# Side-chain replacements in an antibody Fv designed against a mussel egalitarian homolog

The target is egalitarian protein homolog isoform X5 from Mytilus californianus.

Target sequence, possibly a single domain (residues cited without a prefix): MAAKYDGAGEQNKQTKNYILISSNEEAKELFKRIDTNKHNIATLGLDVEAVELGSSWKGVVSIVQIKIQDKPPYLIDIYGSKIDLKATLFNDIMKSEEIEKVIHDPRNDSSMLYETYKTEMRNVFDTQVDRNF

Starting Fv (heavy chain H: and light chain L:, each numbered sequentially): VH: EVKLQESGPGLVAPSQSLSITCTVSGFSLTDYKVNWVRQPPGKGLEWLGMILYSGSTYYNSALKSRLSISKDNSKSQVFLKMNSLQTDDTARYYCARGRRHTYRTGLAYWGQGTSVTVSS VL: DIELTQSPASLAVSLGQRATISCRASKSLNVFGYDTLFWYQQKPGQPPKLLIYLASKLESGVPDRFWGSGSGTDFTLNIHPVEEEDAATYYCQHSFPRTATFGAGTKLEIK

This is the structural model for those sequences.
Amino acid sequence: MAAKYDGAGEQNKQTKNYILISSNEEAKELFKRIDTNKHNIATLGLDVEAVELGSSWKGVVSIVQIKIQDKPPYLIDIYGSKIDLKATLFNDIMKSEEIEKVIHDPRNDSSMLYETYKTEMRNVFDTQVDRNF
Amino acid sequence: EVKLQESGPGLVAPSQSLSITCTVSGFSLTDYKVNWVRQPPGKGLEWLGMILYSGSTYYNSALKSRLSISKDNSKSQVFLKMNSLQTDDTARYYCARGRRHTYRTGLAYWGQGTSVTVSS
Amino acid sequence: DIELTQSPASLAVSLGQRATISCRASKSLNVFGYDTLFWYQQKPGQPPKLLIYLASKLESGVPDRFWGSGSGTDFTLNIHPVEEEDAATYYCQHSFPRTATFGAGTKLEIK
């Protein structure tokens, strides 16, 4: 179970609930739980944060946020905690037709995830790309 | 262009099974889910279920015990089977598809429907 | 299970006037920021025709005298000005990723 922190190492100072994922083991357990419960989890919210490092103008994925209905969001600290999403079931879940992914990134999170992880996503509702049907 | 066309038996006796085929063209069943909807004469629309690209199926809970949806991707056909027919299963049966892969765009493409009468 | 209650069951409207059809859901239809509520038109002998998706977005090829509004549990379809060809039955429908439900329908007649 991931612990909640306020960034200074103290617990229980949060004004908003979220669950920080800060190790590969925690990330593996999160996606294993989602996969195990895929009959009951029909939709995930997905948001990707990136930072630019050094002189490159290409972003590096720093945080992946996963939202499950009626639960606090999970914040996965990719860059700071050196989490390897390829070693989890992340790509399997992204490819799963059974689980819808709702994406709210104005910078096209699908393309960034593909470029970084070669993630092929199925069953995606991208609110920035899929408008105006 | 996207087309869906239903074909069925027309007249079926009570207690027997119904089999309806939805033949699709203009798209691949490996890319789109297909929904089944029925409409009794003079009444409203009732969603029956759907089959996903993967072959997974979901059903109207009230009818689940009597329904089976399957498909043959290579023949571009989706099949609806309903067991233990009763006279109130008399309806026009439709297959339908969304405009996009996402369900959030509704059902934009419909077949003409096939009429099924359950009577002795 | 979610139930959709349409009202009225039928209405008669003069050419050029406004028709307003209501759909009430037993639970919120919002799924991650979007109301998954759709409107269909069905004329006798024809399959349903999609008019509105996501509560308020107009399907391609549908005249803009149709529009949807509302959120959460209360939704409306509006038609203004009403034309003769709008005589039909109108259905609301909701979908979640793995289920769908239609309302009972509203019959629109032209006076």

All structures and binding effects described here are computed predictions, not experimental measurements.

## 1. L:F32Y

Predicted affinity decreases relative to the starting design, which remains the reference. In CDR-L1, L:Phe32 rests against Thr43, Leu44, Gly45, Lys67, Gln69 and Val102. The tyrosine variant cannot be placed reliably, so a poor fit for the added hydroxyl is only a possible explanation.

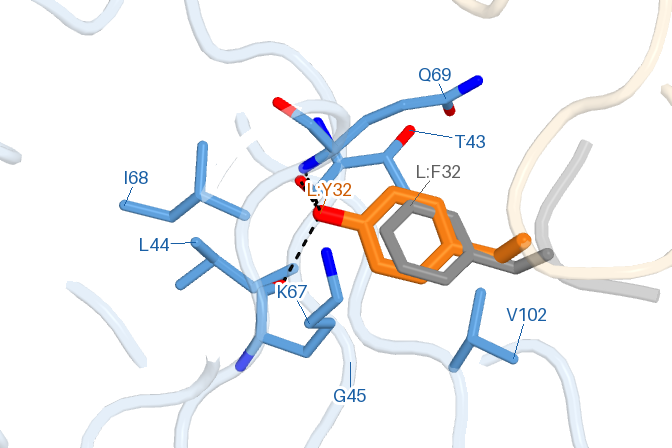
L:F32Y near Thr43, Lys67 and Val102, with the old side chain in gray, the new one in orange and target residues in blue. The close-ups each come from a single predicted structure, whose polar contacts are dashed; the text goes by what most predictions agree on, which may be fewer bonds.

## 2. L:F32L/L:R98G

This variant is predicted to bind much more weakly. It removes both the aromatic ring at L:32 and the side chain of L:Arg98 in CDR-L3, which hydrogen-bonds to the backbone of Lys38, His39 and Glu98 and lies against Ala42. No dependable binding geometry emerges, and the effects of the two replacements cannot be separated.

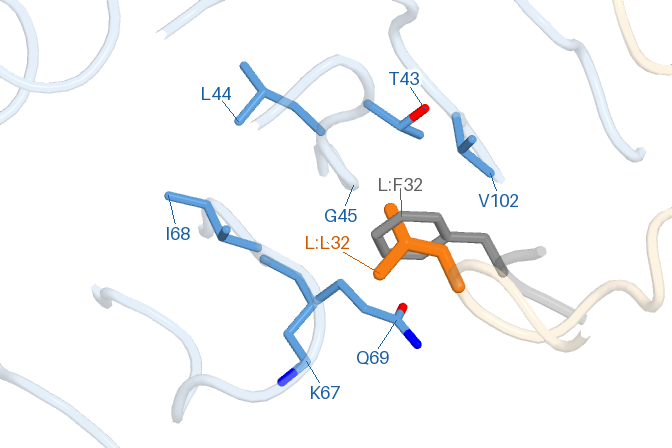
L:F32L beside Thr43, Leu44, Gln69 and Val102.

## 3. H:T105I

The predicted effect is strongly negative. H:Thr105 in CDR-H3 has no persistent target contact, and the variant's placement is uncertain, so contacts do not explain the loss. A larger, nonpolar side chain might disturb the loop's shape.

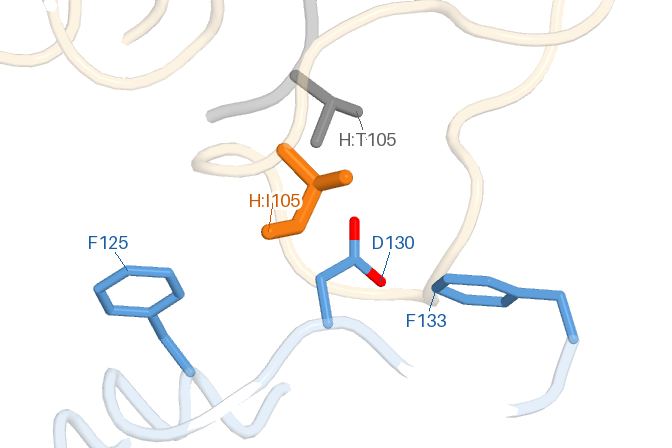
H:T105I with Phe125, Asp130 and Phe133.

## 4. H:K33G

Predicted affinity decreases sharply. H:Lys33 in CDR-H1 does not steadily engage the target, and the glycine variant yields no trustworthy model of the complex. Glycine may loosen the loop, but the contacts offer no evidence for this.

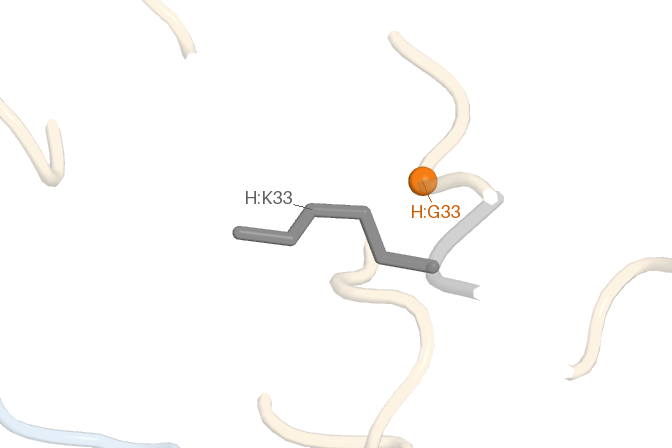
H:K33G, with no target residue near enough to be shown.

## 5. L:Y34R

The replacement is predicted to destabilize the complex greatly. L:Tyr34 in CDR-L1 lies against Phe125 and Thr127. A flexible, charged arginine plausibly covers this surface less well than an aromatic ring, although its position is unresolved.

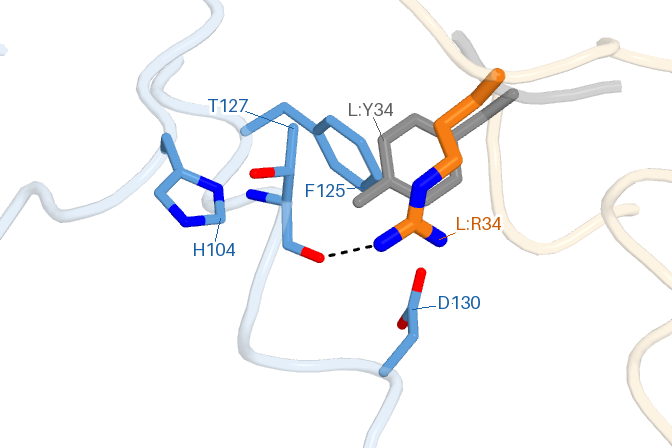
L:Y34R near His104, Phe125, Thr127 and Asp130.

## 6. L:F32Q

This variant is predicted to bind more tightly and becomes the reference. L:Gln32 retains the packing against Thr43 and Val102 and adds hydrogen bonds to the backbone of Thr43, Gly45 and Lys67, while its own backbone bonds to Gln69. The amide probably satisfies polar groups on these target strands that phenylalanine could only cover.

Elsewhere, H:Tyr103 gains a hydrogen bond to Glu100, the L:Asn30 backbone bonds to Gln69, and L:Pro97 meets Thr43. L:Leu54 loses contact with Phe125.

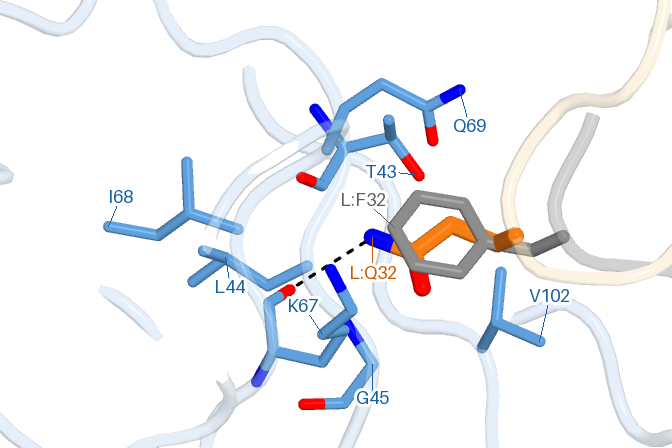
L:F32Q among Thr43, Gly45, Lys67, Gln69 and Val102.

## 7. H:K33R/H:G55D

The predicted effect is positive, and both replacements enter the reference. H:Arg33 grazes Asn123, whereas the lysine had no lasting contact. H:55 in CDR-H2 lacks a steady partner as either glycine or aspartate. These small differences do not explain the gain or show which replacement produces it.

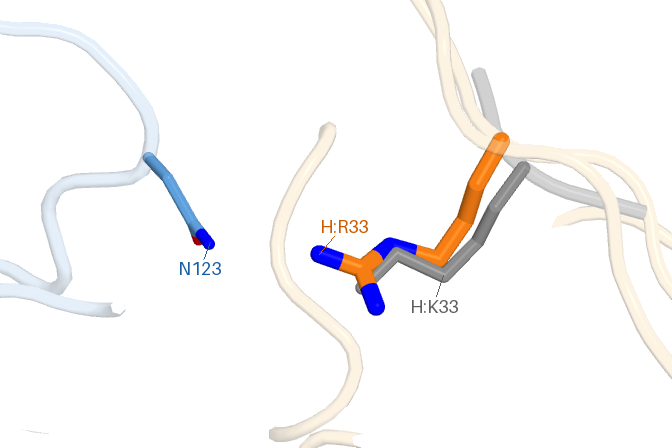
H:K33R next to Asn123.

## 8. H:Y53H/L:Q32N

The pair is far inferior to the reference by the score. In CDR-H2, H:His53 still engages Glu97 but lacks the tyrosine's packing against Arg122 and its hydrogen bond to the Asn123 backbone. L:Asn32 bonds to Thr43 but gives up glutamine's bonds to the target backbone, possibly because it is a methylene shorter. H:His101 also loses its bond to the Val124 backbone. Either replacement, or both, could be responsible.

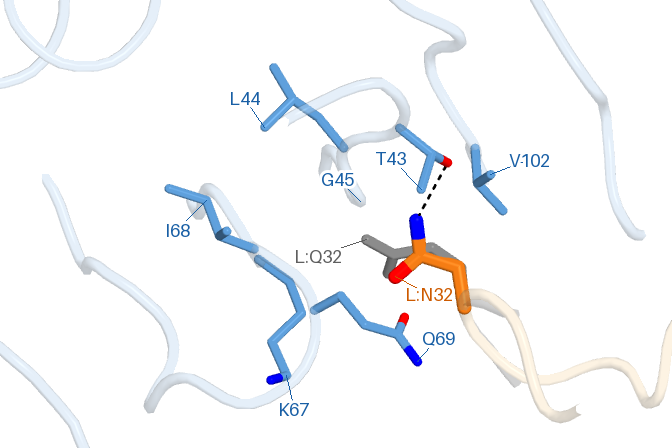
L:Q32N with Thr43, Gly45, Lys67 and Val102.

## 9. H:Y103F/L:K57R

Predicted affinity decreases. H:Phe103 in CDR-H3 stays against Glu100 but has no hydroxyl with which to bond to it. In CDR-L2, L:Arg57 preserves the lysine's packing and salt bridge with Asp130. New contacts, from H:His101 to Asn123 and from L:Arg98 to Glu98, do not compensate. The missing hydroxyl is the likelier cause, although it is not tested alone.

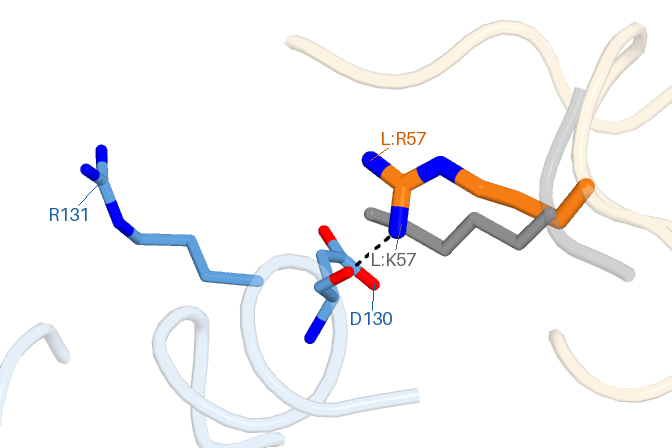
L:K57R beside Asp130 and Arg131.

## 10. L:Q32L

The variant is predicted to bind more weakly. L:Leu32 nestles against Thr43, Leu44, Lys67, Gln69 and Val102 and keeps the main-chain bond to Gln69, but its side chain cannot hydrogen-bond to the target backbone. This suggests that nonpolar packing here does not make up for a well-placed amide.

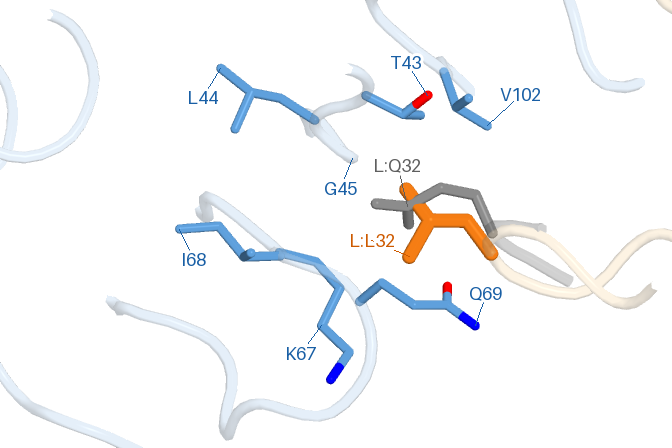
L:Q32L among Thr43, Leu44, Lys67, Gln69 and Val102.

## 11. H:R104E

The charge reversal is predicted to destabilize the complex severely. H:Arg104 in CDR-H3 forms a salt bridge with Glu100 and leans on Phe125. The variant has no reliable modelled arrangement, but a glutamate here would be expected to repel Glu100.

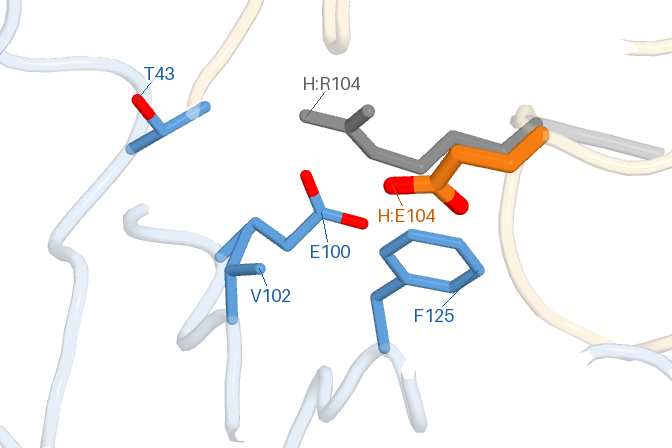
H:R104E near Thr43, Glu100, Val102 and Phe125.

## 12. H:S54K

Predicted affinity increases, and this variant becomes the reference. H:Lys54 in CDR-H2 keeps the main-chain hydrogen bond to Glu97 but loses the one made by the serine hydroxyl. Around it, H:Arg33 now bonds to Asn123, H:Tyr53 packs against that residue, and the H:Asp55 backbone bonds to Glu97. Bonds from H:Ser56 to Glu98 and from H:His101 to Val124 disappear, as does L:Gln32 packing against Leu44.

The lysine forms no salt bridge with the target. The benefit may instead reflect this rearrangement, or a general attraction to the acidic Glu97–Glu98 loop.

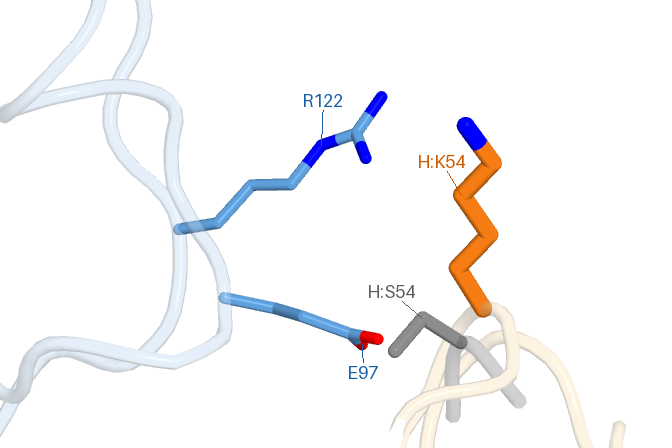
H:S54K with Glu97 and Arg122.

## 13. H:Y58E/L:V31T

The combined predicted effect is strongly negative. H:Tyr58 in CDR-H2 hydrogen-bonds to Glu98, whereas H:Glu58 only brushes His39. In CDR-L1, the faint contacts of L:Val31 with Thr43, Gln69 and Glu100 narrow to Gln69 with threonine. Exchanging a hydrogen-bond donor for an acid near Glu98 seems the more damaging change, but the pair does not establish this.

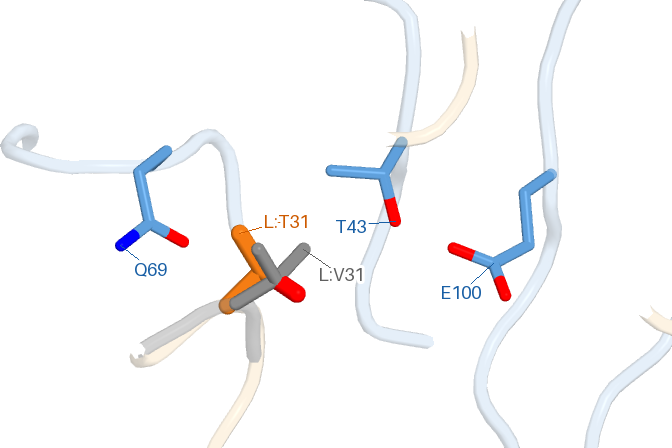
L:V31T beside Thr43, Gln69 and Glu100.

## 14. L:R98I

This variant is predicted to bind far more weakly. L:Ile98 touches His39 but loses arginine's contact with Ala42 and its hydrogen bonds to the backbone of Lys38, His39 and Glu98. Heavy-chain contacts also shift, including loss of the H:Arg33 bond to Asn123. A short hydrocarbon presumably leaves the target's backbone carbonyls without a donor.

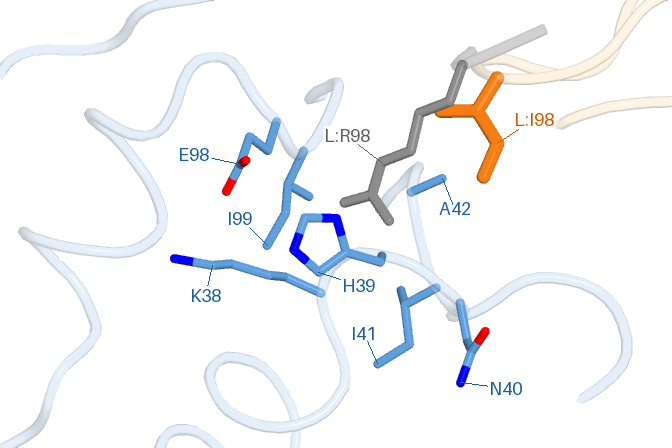
L:R98I near Lys38, His39, Ala42 and Glu98.

## 15. L:R98Y

Predicted affinity decreases steeply. L:Tyr98 lies against His39 and Ala42 but reproduces none of arginine's bonds to the target backbone, and H:Tyr58 loses its bond to Glu98. Together with the isoleucine variant, this suggests that bulk cannot substitute for arginine's reach and hydrogen bonding.

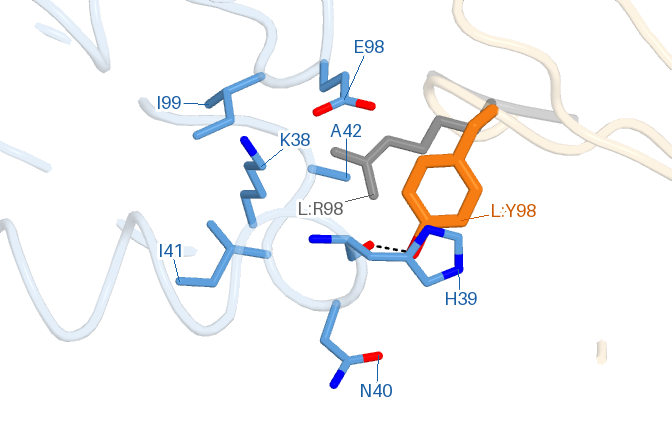
L:R98Y with Lys38, His39, Ala42 and Glu98.

## Final design and target preferences

The best design is variant 12, which carries H:K33R/H:G55D/H:S54K/L:F32Q. It is predicted to bind much more tightly than the starting Fv, and its interface is modelled with confidence.

Final sequence: VH: EVKLQESGPGLVAPSQSLSITCTVSGFSLTDYRVNWVRQPPGKGLEWLGMILYKDSTYYNSALKSRLSISKDNSKSQVFLKMNSLQTDDTARYYCARGRRHTYRTGLAYWGQGTSVTVSS VL: DIELTQSPASLAVSLGQRATISCRASKSLNVQGYDTLFWYQQKPGQPPKLLIYLASKLESGVPDRFWGSGSGTDFTLNIHPVEEEDAATYYCQHSFPRTATFGAGTKLEIK

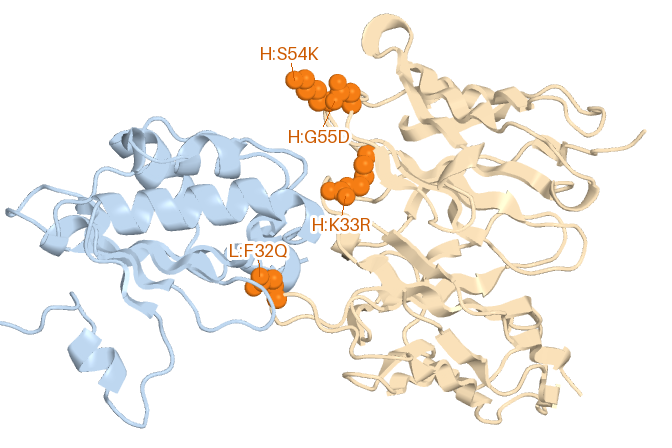
The final complex, with the target in pale blue, the binder in pale orange and side chains that differ from the start as orange spheres.

The predictions favor light-chain side chains that hydrogen-bond to the target's backbone. Glutamine is the best residue tried at L:32, where in the final model it bonds to the Lys67 backbone and packs against Thr43 and Val102. Arginine is preferred at L:98, reaching Lys38, His39 and Glu98. Aromatic packing is favored at L:Tyr34, against Phe125 and Thr127.

The target's acidic stretch is best matched by donors and positive charge: H:Arg104 and H:Tyr103 at Glu100, H:Tyr58 at Glu98, and the CDR-H2 backbone at Glu97, with lysine preferred to serine at H:54. H:Arg33 and H:Tyr53 engage Asn123, although the evidence for H:Arg33 and the heavy-chain tyrosines comes from paired replacements.

The predictions argue against acids in place of the partners of Glu100 and probably Glu98, and against trading hydrogen bonds for packing alone at L:32 or L:98. They also disfavor glycine at H:33 and isoleucine at H:105, even though the starting residues there make no steady contact with the target.